The binder covered a patch of a bacterial Rieske domain-containing protein made of short strands and their adjoining loops, where hydrophobic side chains and glycines lay among a few charged residues.

Target sequence: MADSFNLGPLAGLPTGEGRTFKLGDRRVAVFRTREGAVYATQASCPHRTGPLADGLLGGHSLVCPLHDWMFDLRTGQSLNGACGIKTYVARVELNGSVTVEVDDEDEIVASFDVGVRQGMTSDIATDAAR

Starting minibinder, 63 residues: SELERHLESLPPDIRRKNYRILERLANMEDLREVRGNERILLRFLRAHRRNIERYRREFGPLQ

Co-folded model of the target and the binder:
Amino acid sequence: MADSFNLGPLAGLPTGEGRTFKLGDRRVAVFRTREGAVYATQASCPHRTGPLADGLLGGHSLVCPLHDWMFDLRTGQSLNGACGIKTYVARVELNGSVTVEVDDEDEIVASFDVGVRQGMTSDIATDAAR
Amino acid sequence: SELERHLESLPPDIRRKNYRILERLANMEDLREVRGNERILLRFLRAHRRNIERYRREFGPLQ
Repeated sequence: MADSFNLGPLAGLPTGEGRTFKLGDRRVAVFRTREGAVYATQASCPHRTGPLADGLLGGHSLVCPLHDWMFDLRTGQSLNGACGIKTYVARVELNGSVTVEVDDEDEIVASFDVGVRQGMTSDIATDAAR
Repeated sequence: SELERHLESLPPDIRRKNYRILERLANMEDLREVRGNERILLRFLRAHRRNIERYRREFGPLQ
């Protein structure tokens, strides 16, 4: 089951940047690319909870602002071998507003965050399937 | 340049991480237009510093 949220006009999102929204009980990062596309992801990087909305955005690639984990915004896949991130369906409606569909599937957390094991950051990043 | 001055002002461990990030960005096709734009890079690197400083304050040093 997915719920749809209207985030207001596209012009309210700064070009080439992201913003964090609370959509229901979930925090979602929403990005507006320089090419005019919108993407939505989980708000926190799986590695060390860095806020993805502060990331460096180029094309549909995102760089985490806490570490150099990199993601493809179209798919949520890691670009450098770490675990991926959850994405949500985001679109620009005909009236110029942005909508995001939030489902109930779990966000991705690196296994050190899920496993509650301190000091395992680099090894955990390569073992994200746990 | 302002980018160079920012990098020179950083603590050495953060400066080394920022140079590594910039090196990785240089090899990404999607970031081609961004990596030539010092204003965009400065915004990101300043955000990076704020997030590392917040993390260290709340959880201790990144290891």

The binder faced this surface with its second and third helices and the loop between them, covering target Leu56, Val63, Pro65 and Leu66. All structures and outcomes were computed predictions, and none was measured in the laboratory. Each variant was made from the best design so far and compared with it, and substitutions were carried forward only where stated.

## Variant 1: Leu31

Changing leucine 31 to proline lowered predicted affinity. The leucine, in the binder's connecting loop, had rested on target Gly58, whereas the variant could not be placed reliably. Proline may have restricted the loop's backbone while removing that contact.

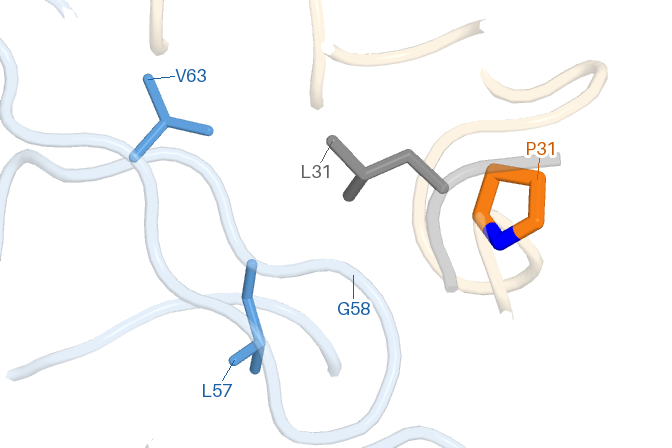
Leucine 31 (gray) to proline (orange), with target Leu57, Gly58 and Val63 in blue. Only one of the repeated predictions is pictured each time, with dashes for its possible hydrogen bonds; the text counts only contacts that most of the models share.

## Variant 2: Lys17

Modelled binding was essentially unchanged after substitution of lysine 17 to leucine. On the second helix, lysine had no consistent partner and leucine only grazed target Leu66, suggesting a peripheral position.

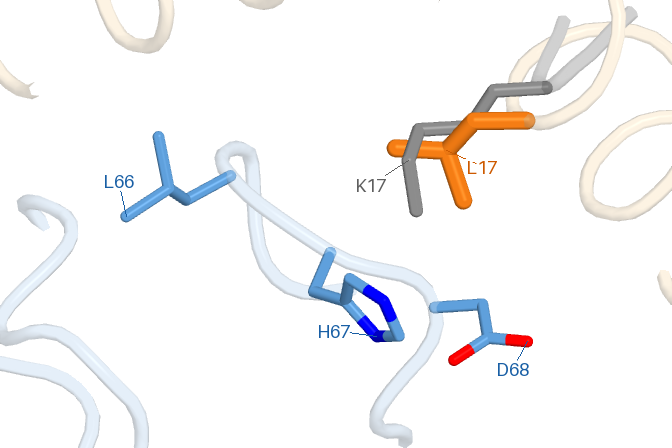
Lysine 17 to leucine, with target Leu66, His67 and Asp68.

## Variant 3: Leu31

The leucine 31 to phenylalanine variant was a stronger predicted binder than the best design so far. Leucine had reached only target Gly58, while the ring also covered Leu56, Leu57, Ser61 and Val63. A broad aromatic side chain probably suited the open surface beside a glycine. The substitution was carried forward.

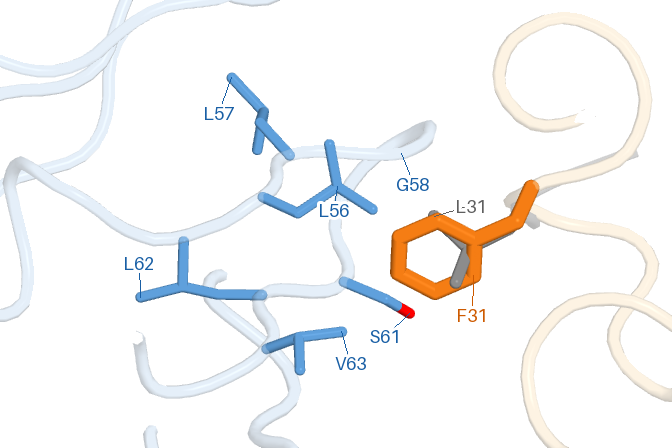
Leucine 31 to phenylalanine, with target Leu56, Gly58, Ser61 and Val63.

## Variant 4: Leu25 and Phe44

With leucine 25 to arginine and phenylalanine 44 to leucine, the binder was predicted to bind far less tightly. Both original residues had touched target Leu56, and the phenylalanine also Gly55 and Pro65. No reliable bound arrangement emerged. Charge near a hydrophobic patch, loss of the ring, or both could have been responsible.

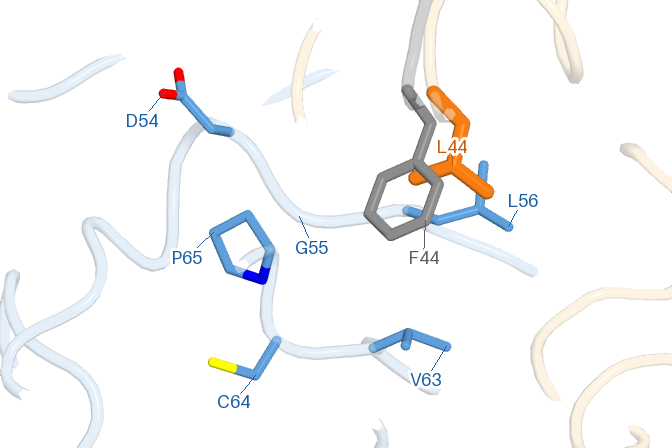
Phenylalanine 44 to leucine, overlaid on the earlier design's pose, with target Gly55, Leu56 and Pro65.

## Variant 5: Leu25 and Arg56

The computed effect of leucine 25 to isoleucine with arginine 56 to glutamine was to strengthen binding. Packing against target Leu56 gave way to light contact with Leu56 and Val63, while binder position 56 had no stable partner before or after. These contacts did not explain the gain. Both substitutions were kept, and neither could be credited alone.

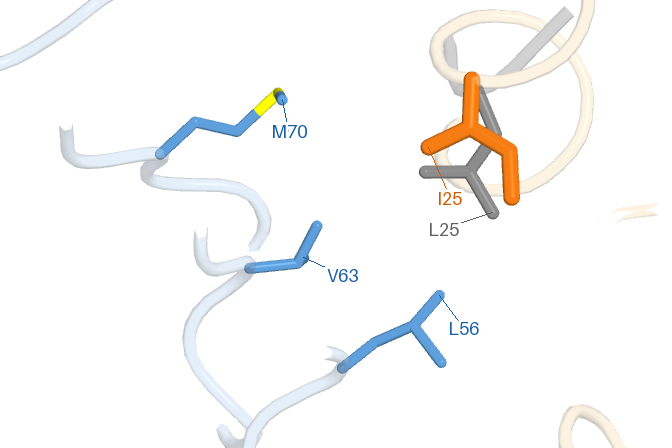
Leucine 25 to isoleucine, with target Leu56, Val63 and Met70.

## Variant 6: Phe31

On changing phenylalanine 31 to asparagine, predicted affinity fell sharply. The ring had spanned target Leu56, Gly58, Ser61, Val63 and Met70, but asparagine only brushed Gly58. The binder shifted, and its Asp30 lost a backbone hydrogen bond with target Gly59. A small amide seemed unable to anchor the loop.

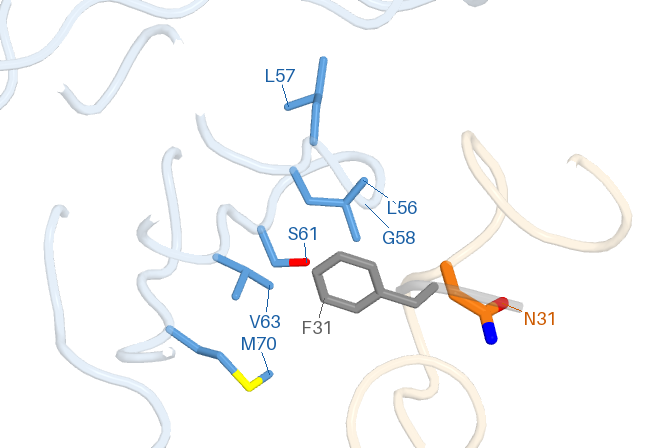
Phenylalanine 31 to asparagine, with target Leu56, Gly58, Val63 and Met70.

## Variant 7: Phe31

Modelled binding was greatly reduced after substitution of phenylalanine 31 to threonine. Of the ring's contacts, only a faint one with target Gly58 remained. Binder Ile25, Met28 and Phe44 gained packing, apparently too little to compensate.

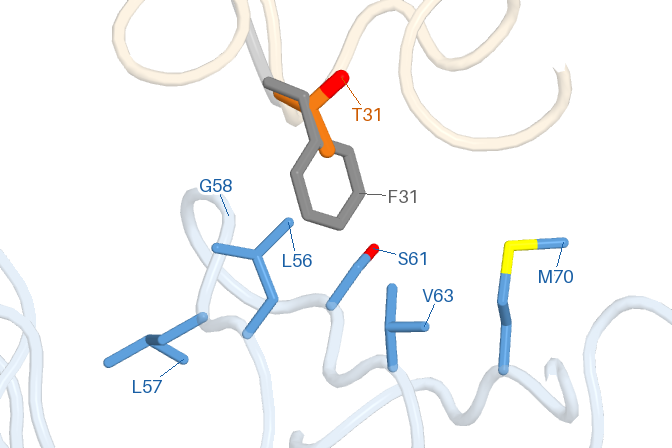
Phenylalanine 31 to threonine, with target Leu56, Gly58, Val63 and Met70.

## Variant 8: Arg20 and Ile25

The variant combining arginine 20 to phenylalanine and isoleucine 25 to phenylalanine was a much weaker predicted binder. Position 20 still skimmed target Asp68, and Phe25 lay more fully against target Leu56, but binder Arg24 lost its hydrogen bond to the Asp68 backbone. Either ring might have disturbed the seating of the second helix.

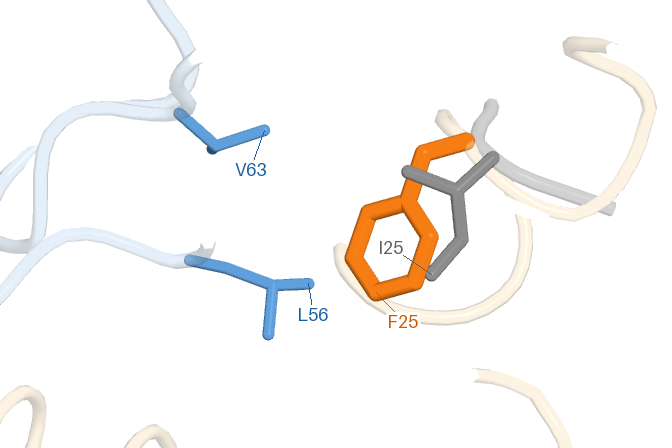
Isoleucine 25 to phenylalanine, with target Leu56 and Val63.

## Variant 9: Asp30 and Phe59

With aspartate 30 to leucine and phenylalanine 59 to tryptophan, the binder was expected to bind less tightly. Aspartate had formed hydrogen bonds with target Ser61 and, backbone to backbone, Gly59, whereas leucine simply leaned on His60. Tryptophan lost a marginal contact with target Thr49. The missing hydrogen bonds offered a plausible cause, although the substitutions were not separated.

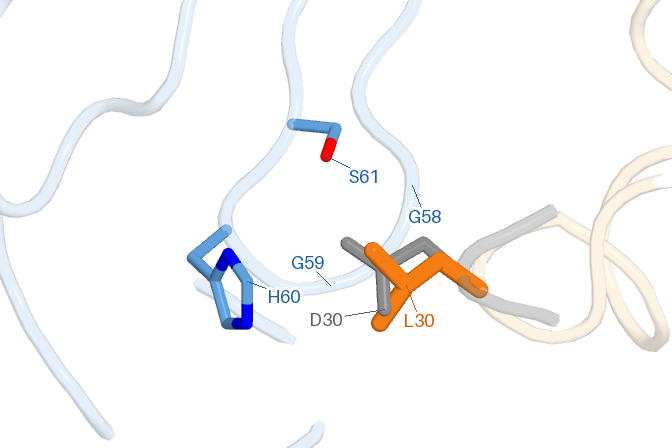
Aspartate 30 to leucine, with target Gly59, His60 and Ser61.

## Variant 10: Ile21

The computed effect of isoleucine 21 to alanine was to weaken binding. Isoleucine had pressed against target Asp68, which alanine scarcely reached, and binder Arg24 lost its hydrogen bond to that residue's backbone. The larger side chain may have supported this neighbouring polar contact.

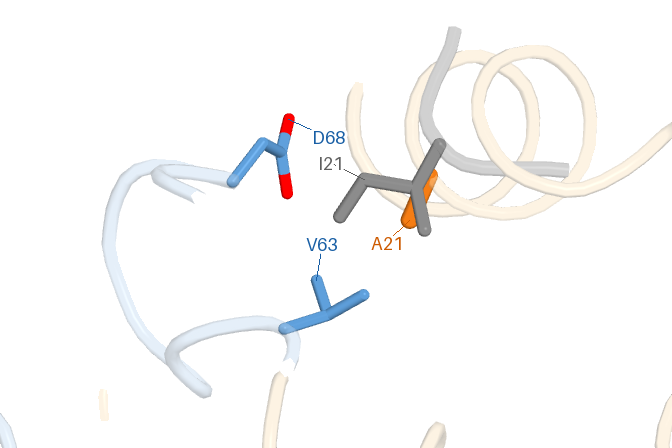
Isoleucine 21 to alanine, with target Val63 and Asp68.

## Variant 11: Ile52

Changing isoleucine 52 to valine raised predicted affinity. Both side chains met target Leu66 from the third helix, and binder Leu62 gained contact with target His67. Valine may have allowed a closer fit, but the His67 contact had also appeared in less favoured variants, leaving the cause uncertain. Valine was carried forward.

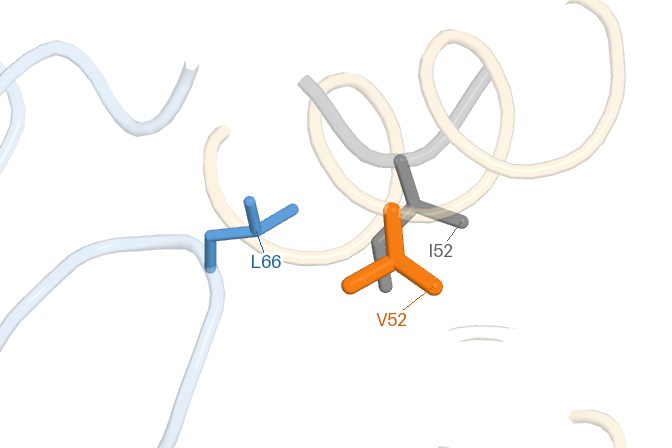
Isoleucine 52 to valine, with target Leu66.

## Variant 12: Phe31

Modelled binding was much poorer after substitution of phenylalanine 31 to valine. Valine retained only target Gly58 among the ring's partners, the binder moved, and its Arg20 lost a salt bridge with target Asp68. Hydrophobicity without the ring's reach appeared insufficient.

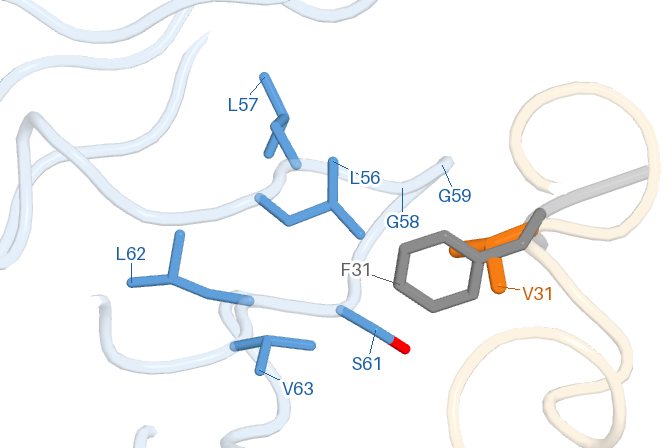
Phenylalanine 31 to valine, with target Leu56, Gly58, Ser61 and Val63.

## Variant 13: Ile21

The isoleucine 21 to lysine variant was a far weaker predicted binder than the best design so far. Packing against target Val63 and Asp68 was exchanged for a salt bridge to Asp68, while binder Arg20 lost its own bridge to that residue and the binder shifted. Lysine may have competed for a charge that was already paired.

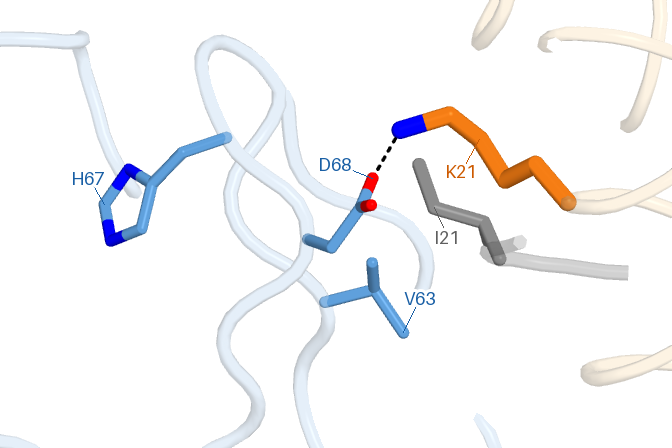
Isoleucine 21 to lysine, with target Val63, His67 and Asp68.

## Variant 14: Phe44

With phenylalanine 44 to methionine, the binder was predicted to bind much less tightly. From the third helix, the ring had covered target Gly55, Leu56, Val63 and Pro65, of which methionine kept only Leu56. A flexible chain was probably a poor replacement for a flat, rigid face.

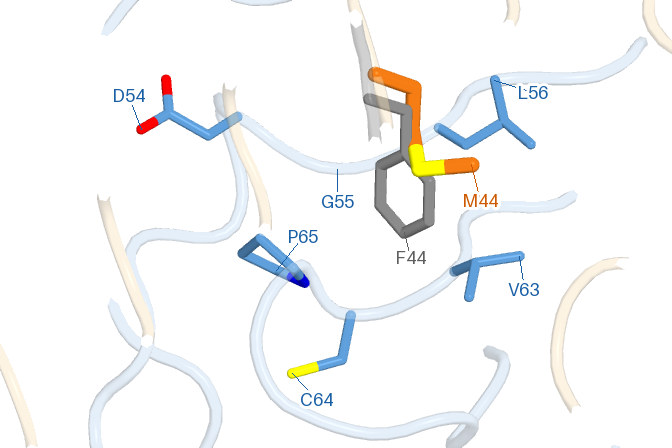
Phenylalanine 44 to methionine, with target Gly55, Leu56, Val63 and Pro65.

## Variant 15: Phe44 and Phe59

The computed effect of phenylalanine 44 to tyrosine with phenylalanine 59 to methionine was to weaken binding. Tyrosine kept most of the ring's contacts and added a hydrogen bond to the backbone of target Cys64, but no longer met Val63. Methionine gave up packing against target Thr49. Either loss could have outweighed the new bond.

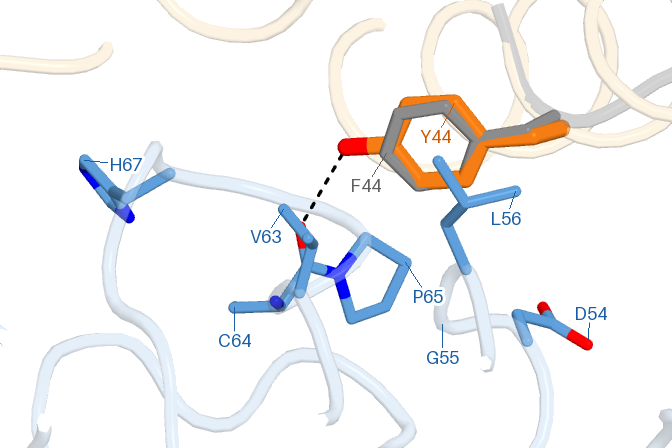
Phenylalanine 44 to tyrosine, with target Leu56, Val63, Cys64 and Pro65.

## Variant 16: Glu33 and Ala47

Under glutamate 33 to aspartate and alanine 47 to lysine, predicted affinity held steady. The shorter acid lost a salt bridge with target Arg34, while position 47 traded a glancing contact with target Pro65 for packing against Asp54. The effects may have cancelled, or both may have been small.

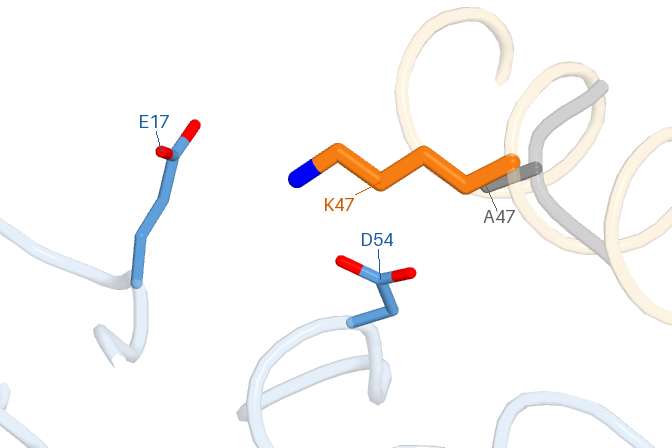
Alanine 47 to lysine, with target Glu17 and Asp54.

## Variant 17: Phe44

Modelled binding was severely reduced after substitution of phenylalanine 44 to aspartate. No dependable complex was obtained, so new contacts could not be assigned. Replacing the ring with a carboxylate beside target Leu56, Val63 and Pro65 would probably both remove packing and bury an unpaired charge.

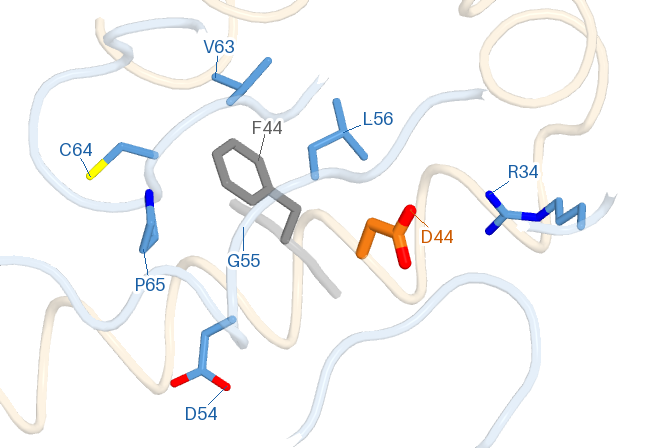
Phenylalanine 44 to aspartate, with target Asp54, Leu56, Val63 and Pro65.

## What the predictions favoured

The best design overall was variant 11, predicted to bind far better than the start. It carried leucine 25 to isoleucine, leucine 31 to phenylalanine, isoleucine 52 to valine and arginine 56 to glutamine.

Final sequence: SELERHLESLPPDIRRKNYRILERIANMEDFREVRGNERILLRFLRAHRRNVERYQREFGPLQ

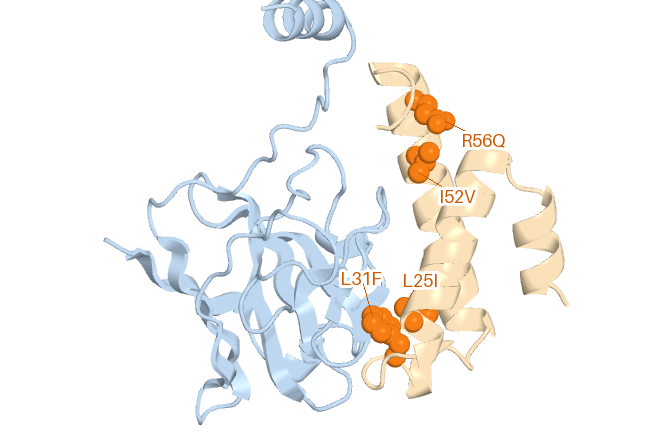
The final complex, with the target pale blue, the binder pale orange and side chains that differ from the start as orange spheres.

The predictions favoured phenylalanines at binder positions 31 and 44, both covering target Leu56 and Val63, and every alternative tried alone at either position fared worse. Position 21 preferred isoleucine to alanine or lysine, with neighbouring Arg20 and Arg24 pairing with target Asp68. Position 52 preferred valine to isoleucine against target Leu66. Support for binder Ile25, the hydrogen-bonding Asp30 and Phe59 was less direct, because these positions were changed only in pairs, while positions 17, 33 and 47 tolerated the substitutions tried. Overall, the predictions argued against exchanging either central ring for an aliphatic or small polar side chain, and against giving up established packing for a new salt bridge or hydrogen bond.